Mutating a nanobody against a Lolium mitochondrial import inner membrane translocase subunit

Target, the translocase subunit or a domain of it: MDASGVNPRLLALIEEEKRKVIANEIIAKLTDTCWDKCITGSIGSSFSNSEVACLSNCAARFAELKMHIMQQFQKR

Starting nanobody, numbered sequentially along the chain: QVQLQESGGGLVQAGGSLRLSCAASGRTDGILLSGWYRQAPGKERELVATITPRSVTDYADSVRGRFTIARDNAKNTVYLQMNSLNPEDTAVYYCNALSFDADDVKIVFYWGQGTQVTVSS

Co-folded model of the target and the binder:
């Protein structure tokens, strides 16, 4: 136990979980924004070629975002 | 598309406090993560703190427990409360926003101009 009365391993797990919460919030917001931009038609139909292209471009932004998040968490 | 303006820097004695403000304007609805970075002379820019739109925060180890990042969503403003300052905190402090520009489908970083914080011994 440290001076705070909290197990150091538990503190490390809490901080790691907090970083996951941050990443999930960012990814969720990107997902919602991309859906709203790309999907303008009926629900339950197949996606048009333009909707597929839009979603594919957005998917590439997920990879970029994951790289940025990982770099930020590693530079503490 | 997003403009960031820092304020609140200045000269303070060791042990003192300052509060920095970063006002965001323009297309702020795409902001995914806001933060503060700092750069001391001759050193690389380093992350100080981040905050999400839902106010989940994270801090660099060197400032944890001394600095607090917060946001006021109504004013589109992010704050950095800096307590127990020491000379090693002397730097130019930059506000940053990681944003998604939906019109161009791009991840974009926005930076403010910086505000000087000087901590005298």
């Amino acid at each position: 136990m440290d001076a705070s009365g909290v197990n150091p391993r538990l503190l490390a797990l809490i901080e790691e979980e907090k970083r996951k919460v941050i990443a999930n919030e960012i990814i969720a917001k990107l997902t919602d924004t991309c859906w709203d931009k790309c999907i303008t038609g009926s629900i339950g139909s197949s996606f048009s070629n333009s909707e597929v292209a839009c979603l594919s471009n957005c998917a590439a932004r997920f990879a970029e975002l994951k790289m940025h998040i990982m770099q930020q968490f590693q530079k503490r | 598309q997003v403009q960031l303006q820092e304020s609140g820097g200045g000269l303070v004695q060791a042990g003192g406090s300052l509060r920095l403000s970063c006002a965001a304007s323009g297309r702020t609805d795409g902001i995914l993560l806001s933060g503060w970075y700092r750069q001391a002379p001759g050193k690389e820019r380093e992350l100080v703190a981040t905050i999400t739109p839902r106010s989940v925060t994270d801090y660099a180890d060197s400032v944890r427990g001394r600095f607090t990042i917060a946001r006021d969503n109504a004013k589109n403003t992010v704050y950095l409360q800096m307590n127990s300052l020491n000379p090693e905190d002397t730097a130019v402090y930059y506000c940053n926003a990681l944003s998604f520009d939906a019109d161009d489908v791009k991840i974009v970083f926005y930076w403010g101009q910086g505000t000087q914080v000087t901590v005298s011994s």

Every structure and binding outcome here is a prediction, with no experimental measurement behind it.

The first step takes the nanobody's Leu32 to Phe and Asp58 to Tyr, and the variant is predicted to bind far worse. Leu32, in CDR1, lies against the target's Ile26, Lys29 and Leu65. Asp58, in CDR2, forms a salt bridge with target Arg19, though it also sits near the like-charged Glu15. The variant cannot be placed reliably, so neither mutation can be singled out.

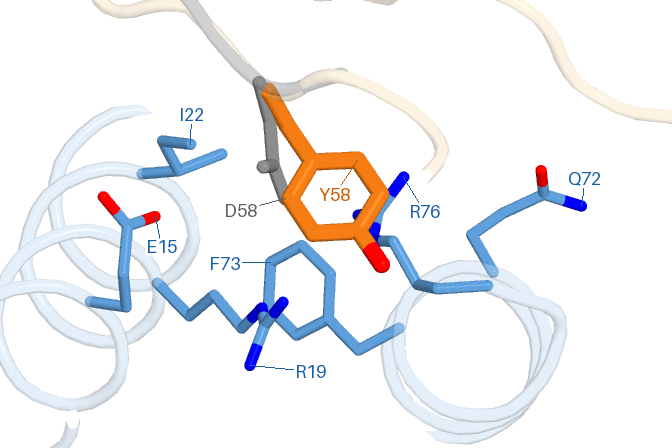
Asp58 to Tyr, overlaid on the earlier pose near target Glu15, Arg19 and Ile22, with the old side chain gray, the new one orange and target residues blue. Dashes in these pictures mark polar contacts in a single prediction; the description keeps to bonds found in a majority of the models.

Next comes Asp58 to Gly alone, and the predicted call is sharply reduced binding. No dependable pose emerges. Glycine gives up the salt bridge to target Arg19 and makes the backbone more flexible, costs that apparently outweigh any relief from repulsion by Glu15.

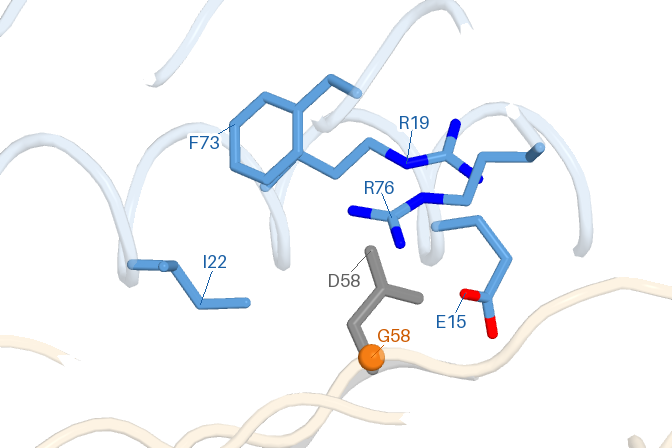
Asp58 to Gly, overlaid on the earlier pose near target Glu15 and Arg19.

Val56 to Lys with Asp58 to Tyr gives a large computed loss in affinity. Val56, in CDR2, rests on the target's hydrophobic Val21 and Ile22. Lysine would bring a positive charge there just as a nearby negative one is removed, but the pose is too uncertain to test that explanation.

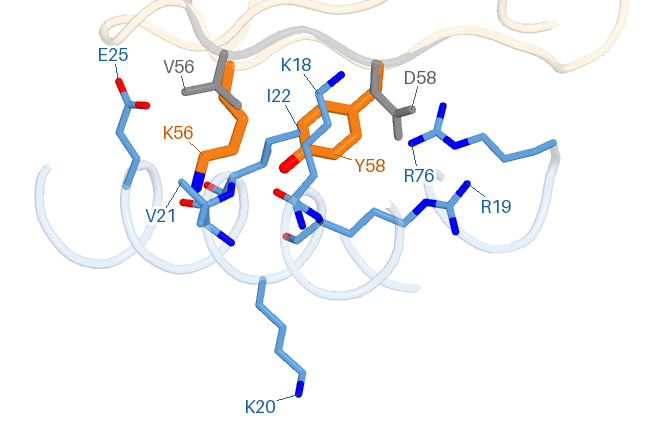
Val56 to Lys and Asp58 to Tyr, overlaid on the earlier pose near target Arg19, Val21 and Ile22.

For Phe100 to Gln, the prediction is a major setback. This CDR3 phenylalanine nestles against the target's Leu30, Thr33, Cys34 and Arg61. The variant has no trustworthy pose, plausibly because a polar amide is a poor substitute on a largely hydrophobic patch.

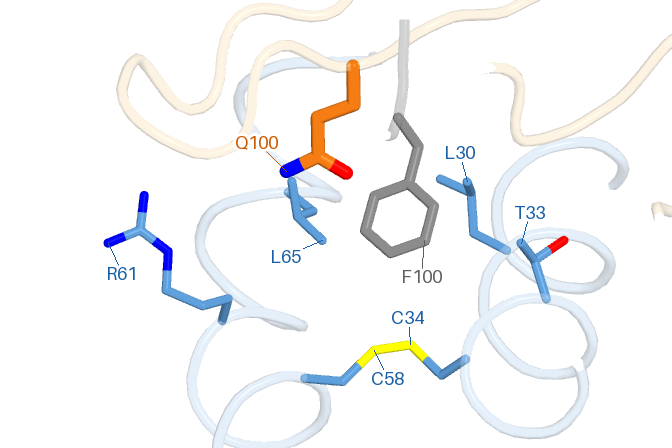
Phe100 to Gln beside target Leu30, Thr33, Cys34 and Arg61.

The variant with Leu32 to Trp and Asp58 to Tyr is expected to bind far worse. Tryptophan may crowd the space leucine fills by target Ile26, Lys29 and Leu65. However, the placement is unreliable and the acid at nanobody position 58 is gone too, so this says little about position 32 itself.

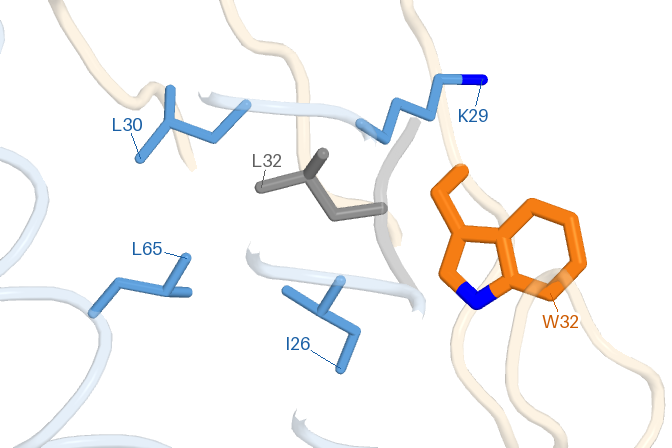
Leu32 to Trp, overlaid on the earlier pose near target Ile26, Lys29 and Leu65.

This step takes Gly30 to Asp and Val105 to Trp, and the predicted call is enhanced binding. Neither glycine nor aspartate at this CDR1 position keeps a steady hold on the target. In CDR3, tryptophan retains valine's contacts with target Lys37, Asn57 and Cys58 and also reaches Cys54. Wider coverage by the ring is a plausible cause, though the mutations are not tested separately. Both are carried forward, making this the current lead.

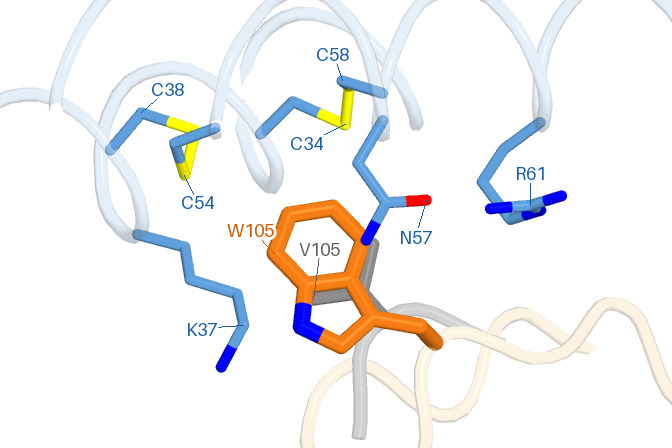
Val105 to Trp beside target Lys37, Cys54, Asn57 and Cys58.

Val56 to Met with Phe109 to Asn yields a modelled gain in affinity. Methionine covers target Val21 and Ile22, as valine does. In CDR3, asparagine trades the ring's packing against target His68 and Gln72 for a hydrogen bond to His68.

Other contacts shift as well. The nanobody's Asp30 gains a salt bridge to target Lys37, Pro53 meets target Lys29, and Leu32 moves from target Ile26 to Leu30. Meanwhile, nanobody Ile31 loses its backbone hydrogen bond to target Lys29, and Phe100 leaves target Cys34. The credit cannot be divided, and both mutations join the current lead.

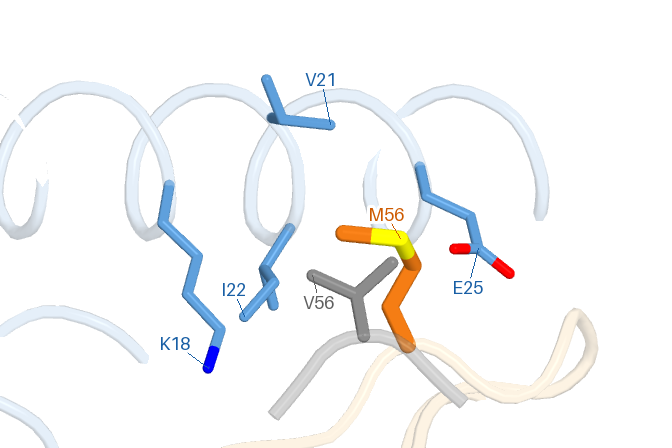
Val56 to Met beside target Val21 and Ile22.

For Phe100 to Leu, the forecast is an improvement. Leucine keeps the ring's contacts with target Leu30, Lys37 and Arg61 but lets go of Thr33. Nearby, nanobody Leu32 now touches target Leu65, and Trp105 leans on target Arg61. Unlike glutamine, leucine preserves the hydrophobic character, and its smaller size may let its neighbors settle closer. It is carried into the current lead.

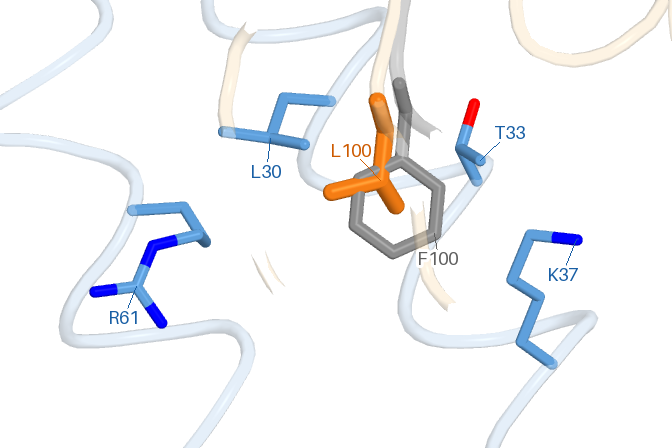
Phe100 to Leu beside target Leu30, Thr33, Lys37 and Arg61.

The variant with Ser34 to Met and Thr57 to Ala shows no real gain or loss in predicted binding. Position 34, in CDR1, makes no lasting contact either way. Thr57, in CDR2, has a backbone hydrogen bond to target Lys18, whereas alanine here only grazes target Ile22. Losing that bond seems to cost little, and the current lead stays.

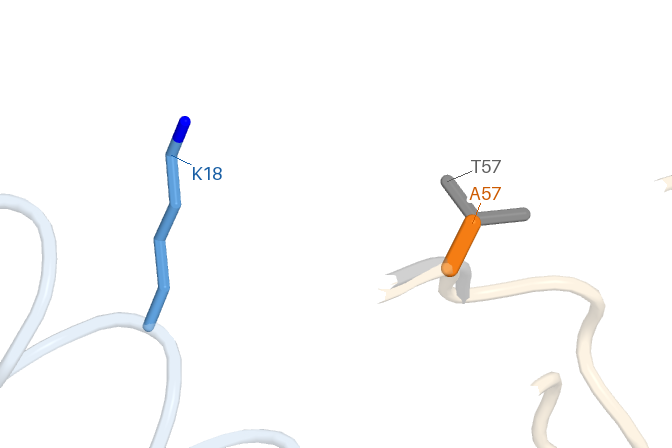
Thr57 to Ala beside target Lys18.

Next are Thr57 to Ala and Asp58 to Leu, with a predicted call of reduced binding. In the current lead, Asp58 forms salt bridges with target Arg19 and Arg76 and touches Ile22. Leucine lies against target Lys18, Ile22 and Phe73, which probably fails to repay the lost charge pairing. Alanine also loses the backbone bond to Lys18, and nanobody Met56 slips off target Val21.

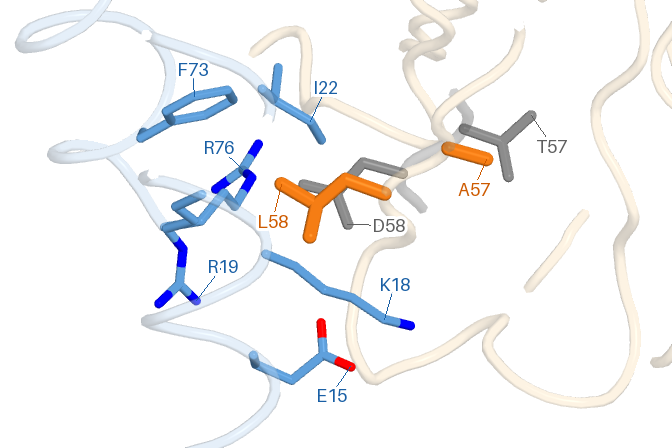
Thr57 to Ala and Asp58 to Leu beside target Lys18, Arg19, Ile22, Phe73 and Arg76.

Trp105 to Phe with Lys106 to His brings a computed loss in affinity. Phenylalanine keeps target Asn57, Cys58 and a backbone hydrogen bond to Arg61, but no longer packs against Cys54 or Arg61. Lys106 only brushes the target, while histidine contacts target Glu64 and hydrogen-bonds to it. That new bond may not offset the smaller ring and nanobody Leu32's lost contact with target Leu65.

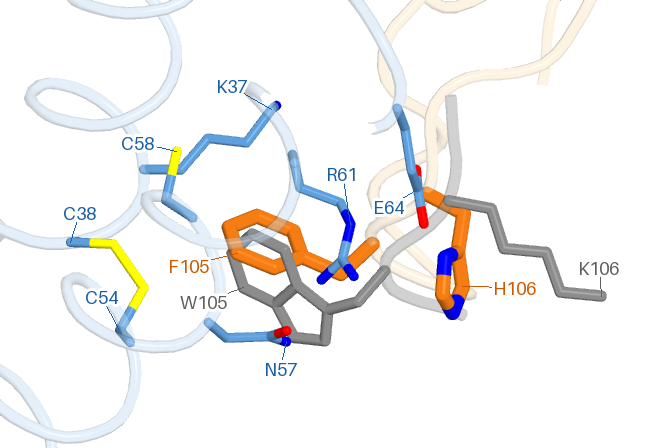
Trp105 to Phe and Lys106 to His beside target Cys54, Asn57, Cys58, Arg61 and Glu64.

For Asp30 to Trp with Ile107 to Gln, the prediction is a severe setback. Asp30 pairs with target Lys37. Ile107, in CDR3, lies along target Arg61, Glu64, Leu65 and His68, with backbone hydrogen bonds to Glu64 and His68. Losing either the charge or the hydrophobic side chain could matter, and no credible pose is available to distinguish them.

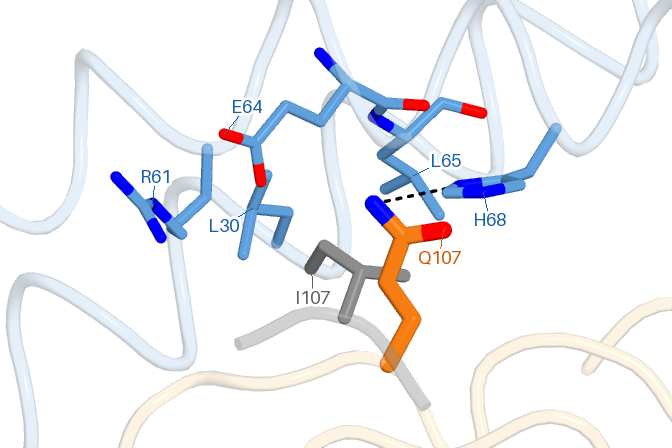
Ile107 to Gln beside target Arg61, Glu64, Leu65 and His68.

The variant with Asp58 to Ser and Lys106 to Gly is expected to bind much worse. Serine forfeits the salt bridges to target Arg19 and Arg76 and only skims Ile22 and Phe73. Glycine, like lysine, hardly engages the target, although it could loosen CDR3. The missing acid is the likelier culprit, and new contacts from nanobody Trp105 to target Lys37 and Cys38 do not rescue the pair.

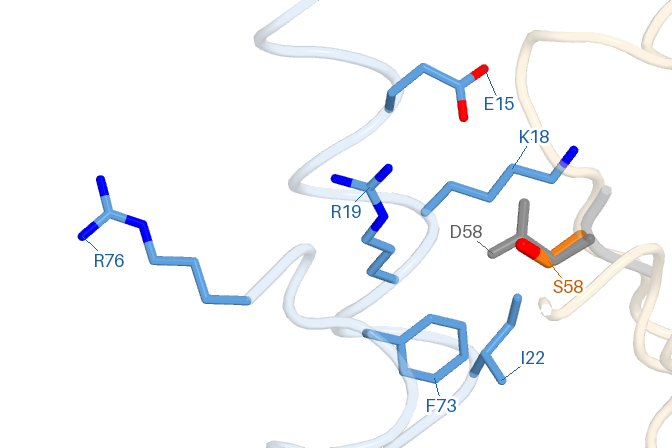
Asp58 to Ser beside target Arg19, Ile22, Phe73 and Arg76.

This step takes Leu100 to Phe and Ile107 to Phe, and the predicted call is weaker binding. Phe100 regains target Thr33 but leaves Lys37. Phe107 touches the same residues as isoleucine, yet loses the backbone hydrogen bonds to target Glu64 and His68. The salt bridge from nanobody Asp30 to target Lys37 also breaks. Together, the rings may be too bulky for the loop to sit closely.

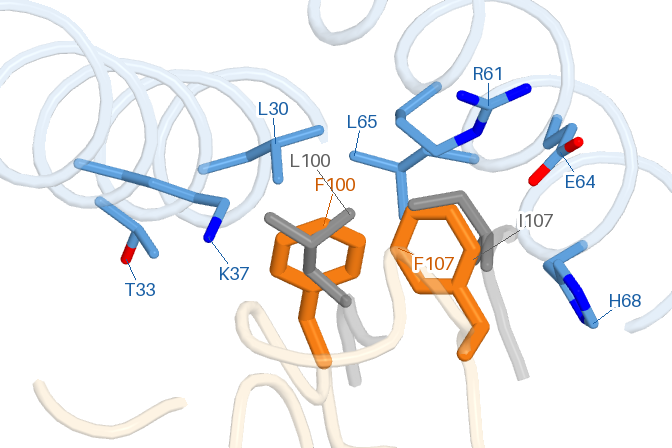
Leu100 to Phe and Ile107 to Phe beside target Leu30, Thr33, Lys37, Glu64 and His68.

Ser55 to Leu with Trp105 to Asp gives a steep modelled loss in affinity. Position 55, in CDR2, only grazes target Glu25 in either form. Aspartate makes salt bridges to target Lys37 and Arg61 and a hydrogen bond to Asn57, but the ring's packing is gone, and nanobody Asp30, Leu100 and Ala102 all lose Lys37. New charge pairs can evidently accompany a poorer interface, perhaps because they replace buried surface and compete with existing partners.

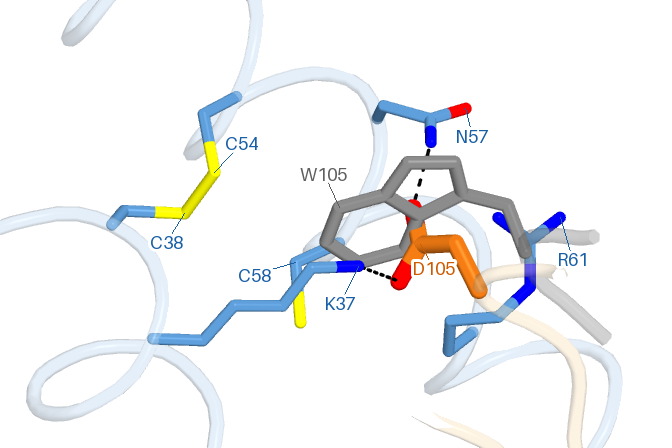
Trp105 to Asp beside target Lys37, Cys54, Asn57, Cys58 and Arg61.

For Asp58 to Leu alone, the forecast is a setback. Leucine rests against target Arg19, Ile22 and Phe73 but cannot form salt bridges. Predicted binding falls even though the nanobody's framework Arg64 moves clear of like charges on the target, which suggests that the acid is worth more than this packing and relief combined.

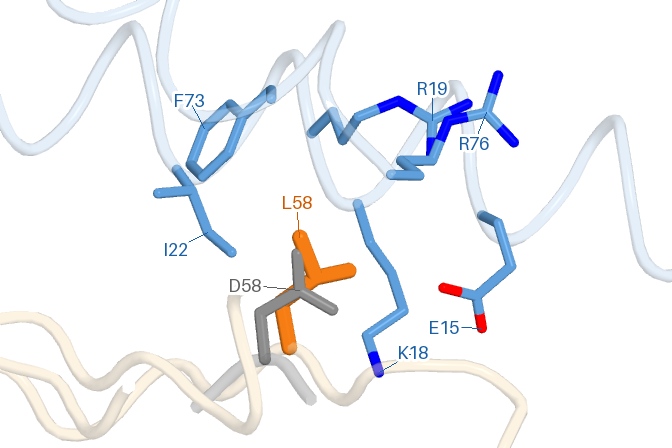
Asp58 to Leu beside target Arg19, Ile22, Phe73 and Arg76.

The Thr57 to Ala variant is predicted to bind about as well as the current lead, which stays. This time the hydrogen bond to target Lys18 survives. A backbone bond needs no particular side chain, so threonine appears dispensable.

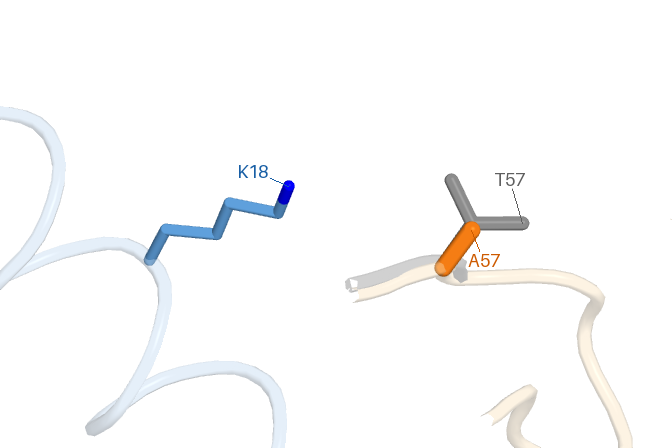
Thr57 to Ala beside target Lys18.

Next is Asp58 to Tyr alone, and the predicted call is reduced binding. Tyrosine hydrogen-bonds to target Glu15 and lies against Ile22 and Phe73, but gives up the salt bridges to Arg19 and Arg76. As with leucine, a neutral side chain seems unable to replace the charge.

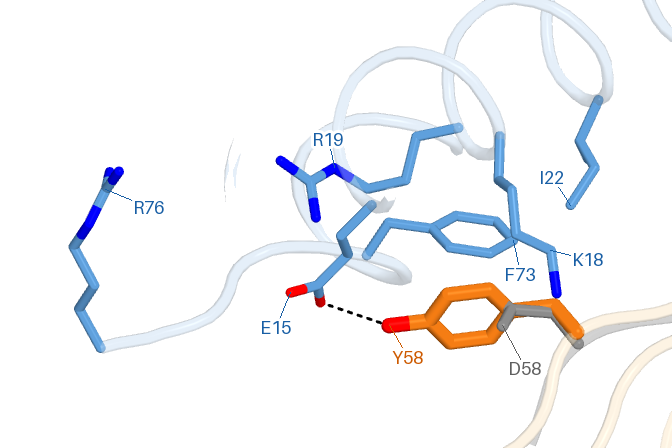
Asp58 to Tyr beside target Glu15, Arg19, Ile22, Phe73 and Arg76.

The best design overall carries Gly30 to Asp, Val56 to Met, Phe100 to Leu, Val105 to Trp and Phe109 to Asn. It is predicted to bind far better than the starting nanobody, with moderate confidence in the modelled interface.

Final nanobody: QVQLQESGGGLVQAGGSLRLSCAASGRTDDILLSGWYRQAPGKERELVATITPRSMTDYADSVRGRFTIARDNAKNTVYLQMNSLNPEDTAVYYCNALSLDADDWKIVNYWGQGTQVTVSS

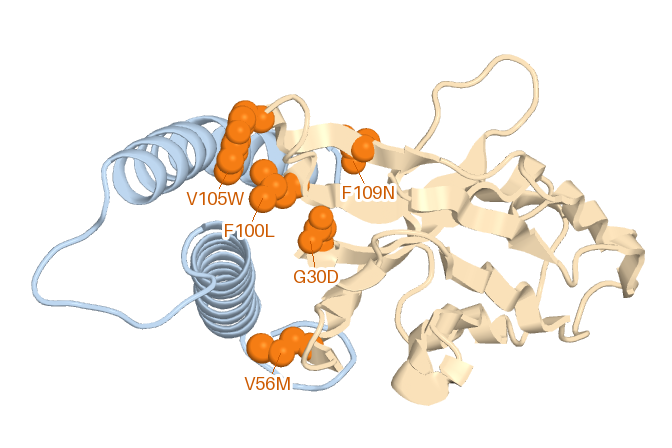
The final complex, with the target pale blue, the nanobody pale orange and the mutated side chains as orange spheres.

The predictions favor a binder that combines hydrophobic packing with well-placed acids. The clearest preference is for aspartate at nanobody position 58, facing target Arg19 and Arg76, since every variant without it fares worse. At position 100, facing target Leu30, Lys37 and Arg61, leucine is preferred to phenylalanine, and polar glutamine does poorly.

Support elsewhere comes from paired mutations and is less certain. It favors tryptophan at nanobody position 105 over target Cys54, Asn57, Cys58 and Arg61, and isoleucine at 107 with its backbone bonded to target Glu64 and His68. It also favors methionine at 56 on target Val21 and Ile22, aspartate at 30 for target Lys37, and asparagine at 109, while position 57 tolerates alanine. The predictions argue against neutralizing position 58, making the hydrophobic contacts at 56, 100, 105 or 107 polar or charged, and placing aromatic rings at both 100 and 107.